# A nanobody against a Cognatishimia NUDIX hydrolase

A proline, set in a loop between a histidine and an aspartate, marks this site on a NUDIX hydrolase from unclassified Cognatishimia. The binder is a nanobody. All structures and binding changes here are computed predictions, not experimental observations.

Target sequence: MSVGPTPGAIAMLLHAGQFLLVKRGKDPGRGLWGFPGGHVEPGETATQAALRELTEETGVHAKALGVLTELTVKLHDSDGRVTHNYRIKAIACVYQSGTPVAADDAAAAEWVRSEDLLHGTRPLHPDVIAVARLRLEQDWG

Starting nanobody: EVQLVESGGGVVQPGGSLRLSCVASRISIKDSAMAWYRQTPGNQRDWLATIGVLGSTNYADSVKGRFTVSRDNAKNTVYLQMNSLRPEDTALYYCRDFYGPYWGQGTLVTVSS

The two are predicted to dock like this:
Amino acid sequence: MSVGPTPGAIAMLLHAGQFLLVKRGKDPGRGLWGFPGGHVEPGETATQAALRELTEETGVHAKALGVLTELTVKLHDSDGRVTHNYRIKAIACVYQSGTPVAADDAAAAEWVRSEDLLHGTRPLHPDVIAVARLRLEQDWG
Amino acid sequence: EVQLVESGGGVVQPGGSLRLSCVASRISIKDSAMAWYRQTPGNQRDWLATIGVLGSTNYADSVKGRFTVSRDNAKNTVYLQMNSLRPEDTALYYCRDFYGPYWGQGTLVTVSS
Repeated sequence: MSVGPTPGAIAMLLHAGQFLLVKRGKDPGRGLWGFPGGHVEPGETATQAALRELTEETGVHAKALGVLTELTVKLHDSDGRVTHNYRIKAIACVYQSGTPVAADDAAAAEWVRSEDLLHGTRPLHPDVIAVARLRLEQDWG
Repeated sequence: EVQLVESGGGVVQPGGSLRLSCVASRISIKDSAMAWYRQTPGNQRDWLATIGVLGSTNYADSVKGRFTVSRDNAKNTVYLQMNSLRPEDTALYYCRDFYGPYWGQGTLVTVSS
């Protein structure tokens, strides 16, 4: 069965030198930490989806600054068939309000210092560090 | 079927080095996160290292600073460079498509004097 691209978005919220991360509560990737995010719903832009997912998963409100990058992630079954084909936009965000409380599909939500994220040992979704570095390297004002 | 074939294992003295390879077939690894694990008898497989589609790497504390994961997408191959090996590193080493349900056969590394 052919699987076409599924649009997704993640919220790259950096505040006071800390990234907001969530621990995934379901498979695939249960127990891994990464940025809040999910599918882009019909009628949404990726920016809208990132902000919605951020609030749904953490209760935090933010304003979007723009698209940082896009990545493709494919998952395969044991026969080599593509079962998932995600096209994910990473949205740079700035904090507005709220204190993180894990909700919806998230098992935990925490502010993580950027240096601890880059050098830390918590179980991460792949490329979380790469996307975090891109966020830190670019001047988003 | 997807096949992941690990190689490069062997017997090495403490302080030595080995480079493991993992060649994938039936999938292209360029859009997949890849990982290394190891297993000792009677224990669960332990995660060691991950390399993402953007090339970022992440390591378990037990191997950070000693092991390096890399990939060559043109050869459909993932590598694990293991330096400063210790007797505790003796294990069967596996590579994996990070999210995938399938494992390779493993390659044995023995560190002994």

Numbering runs sequentially along each chain, without an antibody scheme. Binder residues A33, T50, F98 and Y99 initially surround the proline, target P126. Among the binding loops, CDR2 meets target D127, while CDR1 and CDR3 reach the strand and loop from target K74 to G80. Every edit is to the binder, and each design is compared with the reference, the best design so far.

## The loops around target P126

Is binding impaired by A33→V + V53→Y?

Result: Yes, it is predicted to be impaired. In CDR1, V33 rests on target P126 as alanine does. In CDR2, Y53 keeps the backbone hydrogen bond to target D127 and adds contacts with target V73 and K74, but binder D31 loses its backbone bond to K74. The added bulk may disturb CDR1, though neither edit is tested alone.

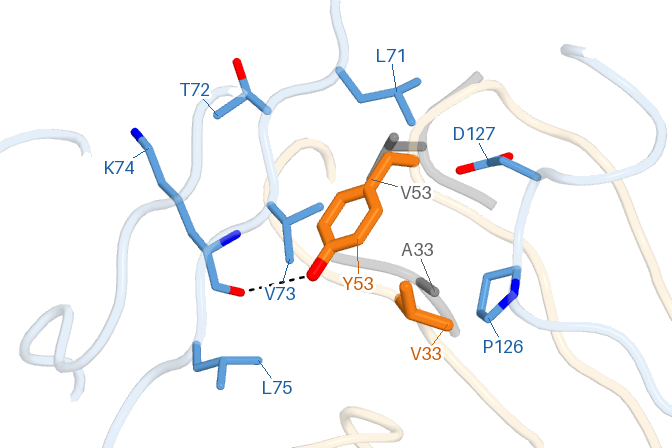
A33→V + V53→Y near target K74, P126 and D127, with old side chains gray, new ones orange and target residues blue. Dashes in these pictures mark polar contacts in a single prediction; the description keeps to bonds found in a majority of the models.

What is the expected affinity change for the I27→R + F98→H variant?

Result: None to speak of. R27 in CDR1 gains a hydrogen bond to target H76 but gives up isoleucine's contact with target G80. H98 in CDR3 lies against target L32 and P126, like the phenylalanine ring. Gains and losses seem to balance, and the reference stays.

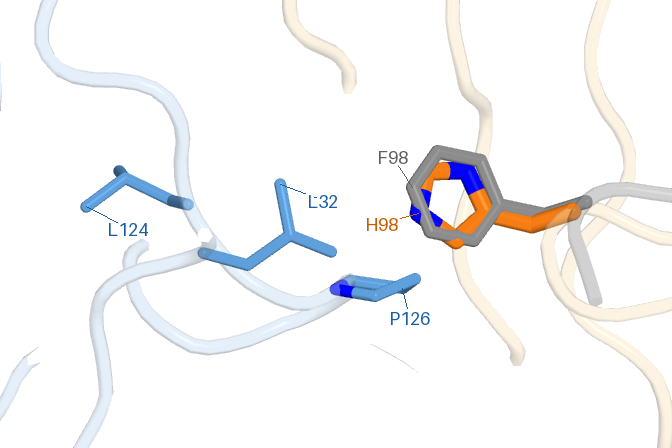
F98→H beside target L32, L124 and P126.

By your best estimate, does T50→G + G52→R strengthen, weaken or preserve binding?

Result: Weakens it greatly, by this estimate, and no reliable bound arrangement emerges. Both positions are in CDR2. Glycine removes the side chain that T50 sets against target P126, while arginine adds a long one where G52 only grazes target P126 and D127. Either could be responsible.

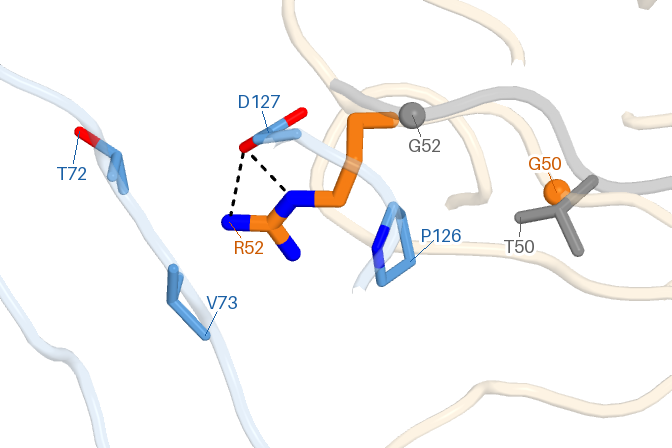
T50→G + G52→R near target V73, P126 and D127.

Is binding impaired by G52→N alone?

Result: Yes, severely, in the prediction; the nanobody cannot be placed with confidence. Glycine's faint contact with target P126 and D127 evidently understates its role. There may be no room for a side chain, or CDR2 may need a backbone shape that glycine allows.

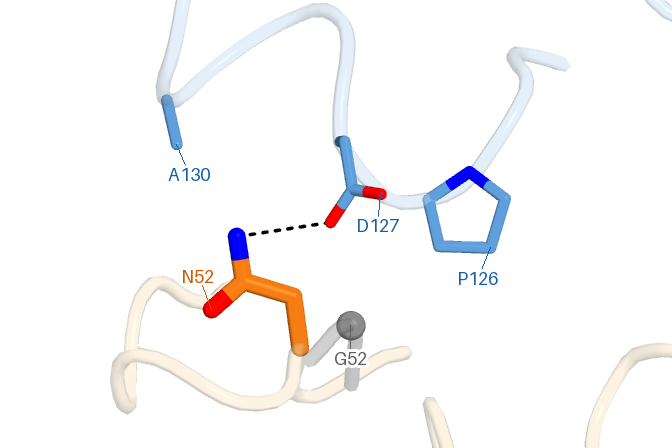
G52→N beside target P126, D127 and A130.

## The pocket and the neighboring strand

What is the expected affinity change for the Y99→F variant?

Result: An increase. Y99 in CDR3 lies against target L75 and P126 and hydrogen-bonds to target H125. Phenylalanine loses that bond but keeps the packing and extends it to target P28 and H125. This largely nonpolar pocket appears to suit a plain ring. The design becomes the reference.

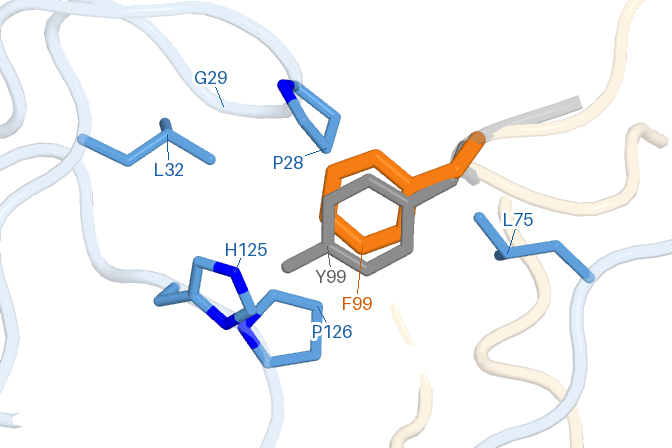
Y99→F among target P28, L75, H125 and P126.

Would you estimate that V53→T strengthens, weakens or preserves binding?

Result: Weakens, by this estimate. In this reference, V53 touches target L71. Threonine, similar in shape but polar, loses that contact and adds a side-chain hydrogen bond to target D127. The new bond may not repay the lost packing and the cost of taking a hydroxyl out of water.

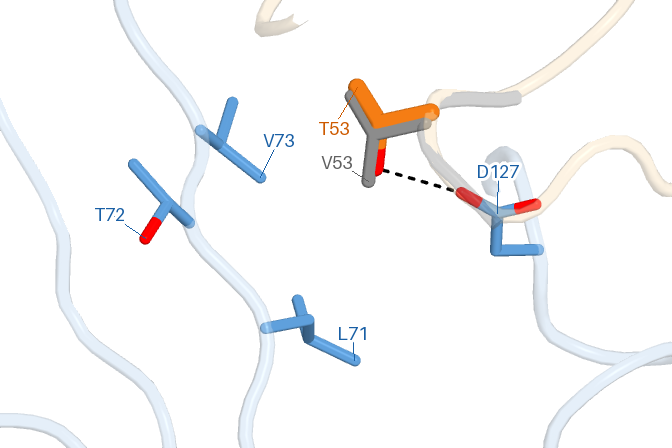
V53→T near target L71 and D127.

Is binding impaired by S32→Y?

Result: Not at all; it is predicted to be enhanced. S32 in CDR1 hydrogen-bonds to the backbone of target K74, whereas tyrosine lies along target K74, L75 and H76. Binder V2 also reaches target H76. Broad coverage of the strand apparently outweighs the loss of serine's bond and of binder D31's backbone bond and salt bridge to K74. This is now the reference.

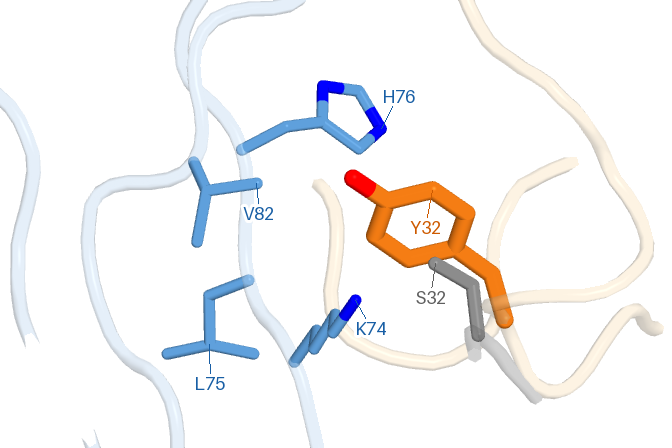
S32→Y against target K74, L75 and H76.

What is the expected affinity change for the F99→Y variant, which restores the original ring?

Result: Essentially none. Tyrosine regains its hydrogen bond to target H125 and touches target V73, but no longer packs against target L32 or H125. Phenylalanine's earlier advantage thus seems to depend on context, and the hydroxyl offers no net gain in either comparison. F99 stays.

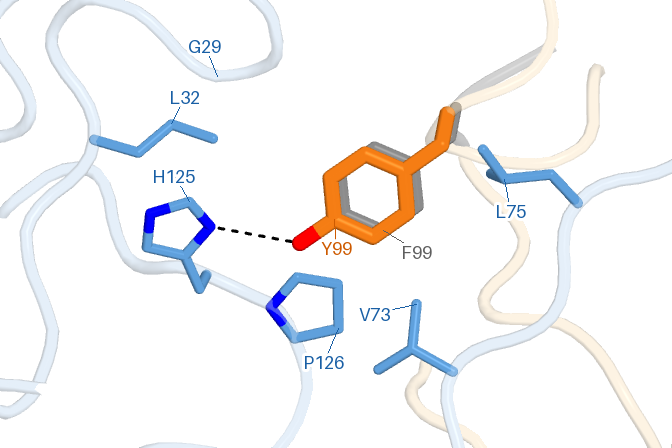
F99→Y among target V73, L75, H125 and P126.

## CDR2 and CDR3 at target D127 and H76

What is your best estimate for G52→N + L54→V: stronger, weaker or preserved binding?

Result: Much weaker, by this estimate, with no dependable model of the complex. In the reference, L54 of CDR2 covers target L71, D127 and A130, which the shorter valine might struggle to reach. However, G52→N alone has already had this effect, so the pair says little about valine.

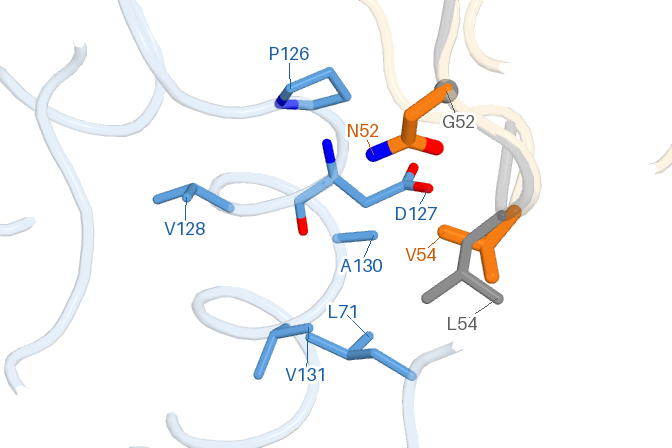
G52→N + L54→V overlaid on the reference pose, near target L71, P126, D127 and A130.

Is binding impaired by D97→N + F98→R?

Result: Yes, heavily, according to the model, which finds no convincing placement. D97 in CDR3 hydrogen-bonds to target H76 in the reference. Asparagine removes its negative charge, while arginine puts a positive one where F98 meets the nonpolar target residues L32 and P126. Both are plausible liabilities, and this design cannot separate them.

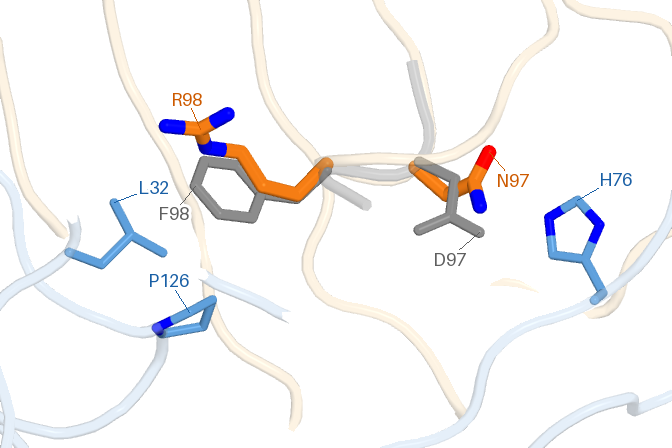
D97→N + F98→R overlaid on the reference pose, near target L32, H76 and P126.

What is the expected affinity change for V53→T, now that binder Y32 is present?

Result: Little or none. Threonine again adds a hydrogen bond to target D127. This time valine has no contact with target L71 to lose, which may explain why the edit is tolerated. The reference keeps V53.

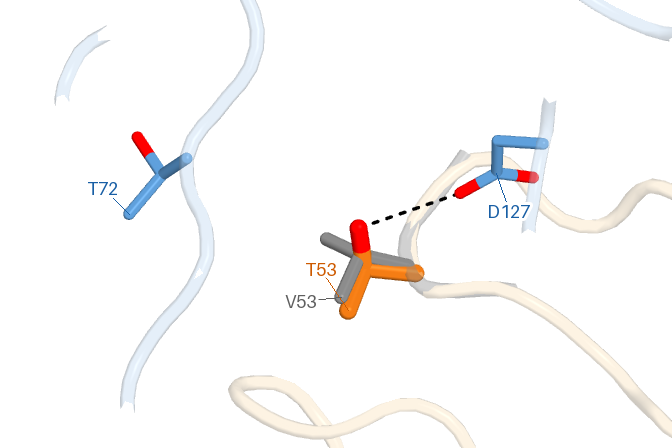
V53→T beside target T72 and D127.

Does F98→P + Y102→R strengthen, weaken or preserve binding, by your estimate?

Result: Strengthens, by this estimate. Both CDR3 positions actually lose contact: P98 leaves target L32 and only brushes P126, while R102 touches just S78 of the target H76, D77 and S78 that tyrosine covers. Elsewhere, binder W47, N58 and K64 gain contacts with target P123, R122 and T121, respectively.

Proline might stiffen CDR3, and arginine might suit the acidic loop holding target D77 and D79, but no salt bridge appears and neither edit is isolated. Both pass into the new reference.

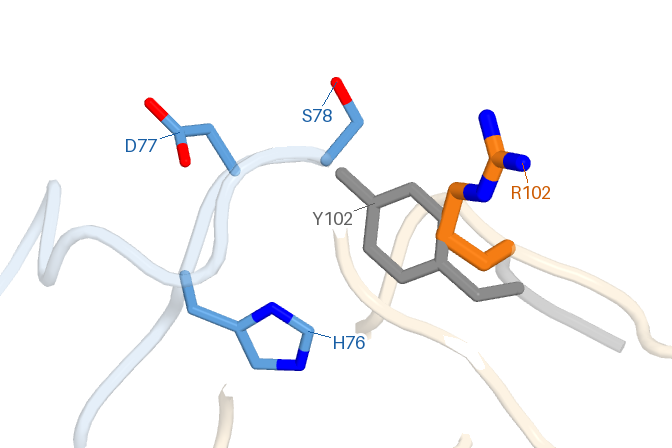
Y102→R near target H76, D77 and S78.

Is binding impaired by G52→Y + R102→H?

Result: Yes, greatly, in the prediction. The nanobody shifts, with Y52 landing on target K63, L65 and V94, away from the original site. H102 has no lasting contact, and binder V53 loses its backbone bond to target D127. A ring too large for position 52 would fit the earlier results, though histidine may contribute.

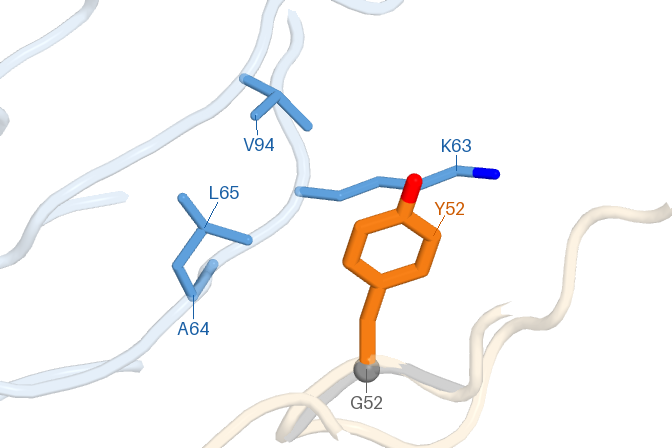
G52→Y near target K63, L65 and V94, with the old binder overlaid on the new pose.

What is the expected affinity change for the D97→S variant?

Result: A large decrease, and the bound position becomes uncertain. Serine is shorter and uncharged, so it probably cannot replace aspartate's hydrogen bond to target H76. D97 may also support the shape of CDR3. This single edit suggests that losing aspartate could have contributed to the D97→N + F98→R outcome too.

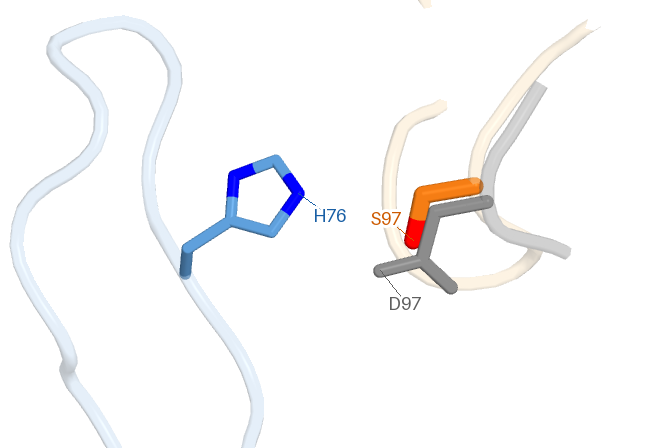
D97→S overlaid on the reference pose, beside target H76.

## Side chains lining the target's loops and strand

What would you estimate for T50→F: does it strengthen, weaken or preserve binding?

Result: Weakens, by this estimate. The ring keeps threonine's contact with target P126 and adds target L32, but binder N58 loses its hold on target R122 and L124. Extra bulk here may push the neighboring part of the interface apart.

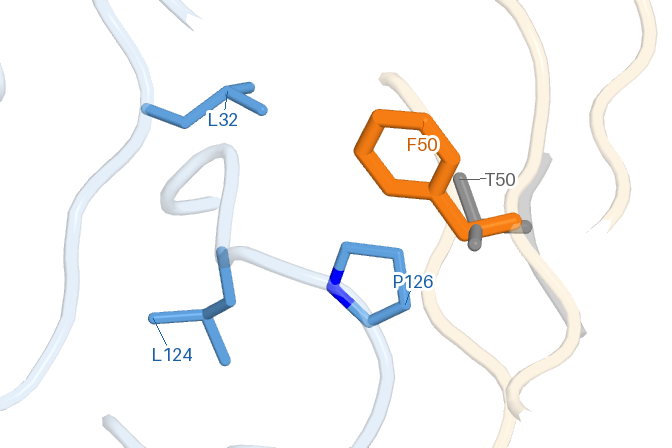
T50→F beside target L32, L124 and P126.

Is binding impaired by F99→W + R102→Y?

Result: Yes, it is predicted to be sharply impaired. Tryptophan keeps most of the pocket contacts but loses target L32. Y102 adds packing on target H76 and D77 and bonds to the loop's backbone. Meanwhile, binder D97 loses its bond to target H76, and binder P101 leaves target D77 and S78. The larger ring may displace CDR3, but the two edits' effects cannot be separated.

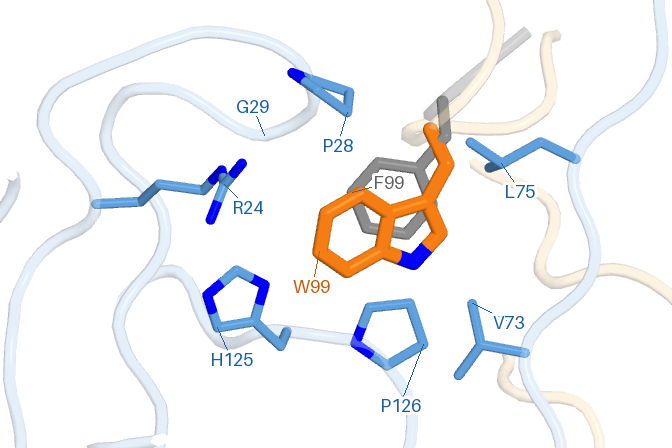
F99→W among target P28, G29, L75, H125 and P126.

What is the expected affinity change for the Y32→N variant?

Result: A large decrease. Asparagine scarcely reaches target K74 and H76, where tyrosine covers the strand. Binder V2 and D97 also lose target H76, and binder I27 loses target G80. As the comparison with serine suggests, a small polar side chain seems unable to support this side of the interface as well as the ring does.

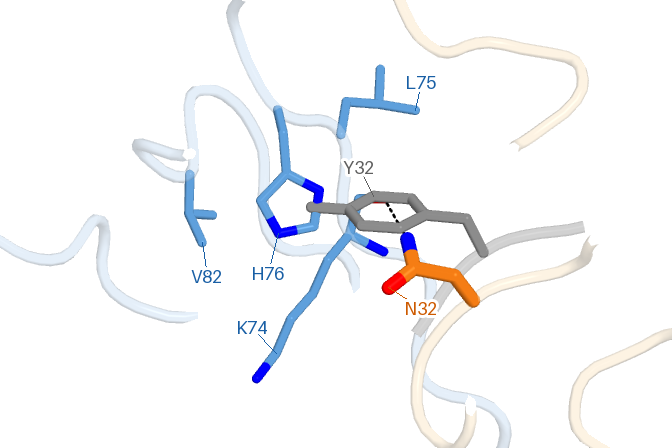
Y32→N near target K74, L75 and H76.

By your best estimate, does N58→F strengthen, weaken or preserve binding?

Result: Weakens it substantially, by this estimate, leaving no trustworthy pose. N58 in CDR2 hydrogen-bonds to the backbone of target R122 and rests against target L124. Phenylalanine cannot make that bond and may be too large for the space.

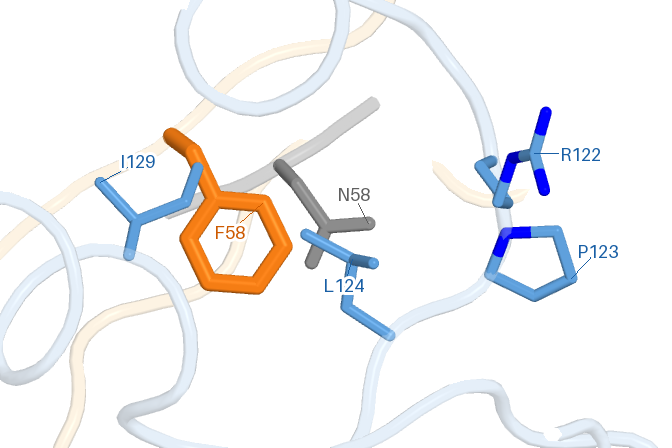
N58→F beside target R122, P123 and L124.

## What the site asks of a binder

The best design carries S32→Y + F98→P + Y99→F + Y102→R. It is predicted to bind far better than the starting nanobody, and its interface is modelled with confidence.

Final nanobody: EVQLVESGGGVVQPGGSLRLSCVASRISIKDYAMAWYRQTPGNQRDWLATIGVLGSTNYADSVKGRFTVSRDNAKNTVYLQMNSLRPEDTALYYCRDPFGPRWGQGTLVTVSS

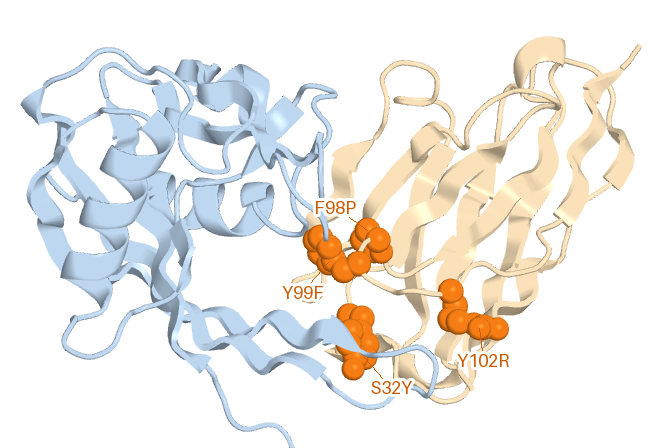
The final complex, with the target pale blue, the binder pale orange and side chains that differ from the start as orange spheres.

The predictions favor aromatic packing in two places: tyrosine at binder 32 along target K74 to H76, and phenylalanine at 99 in the pocket by target L75, H125 and P126, where tyrosine can be comparable. They also favor specific polar partners, with D97 facing target H76 and N58 facing the backbone of target R122. P98 and R102 are supported as a pair.

Around target P126 and D127, the predictions favor a compact binder surface: glycine at 52, threonine over phenylalanine at 50, and valine at 53, where threonine is at best neutral. Binder V53, L54 and S56 hydrogen-bond to target D127 in the final model.

They disfavor side chains at 52, added bulk at 50 or 58, small polar residues at 32 and loss of aspartate at 97. An extra hydrogen bond or a larger contact patch is no guarantee of better predicted binding, particularly when neighboring contacts are given up.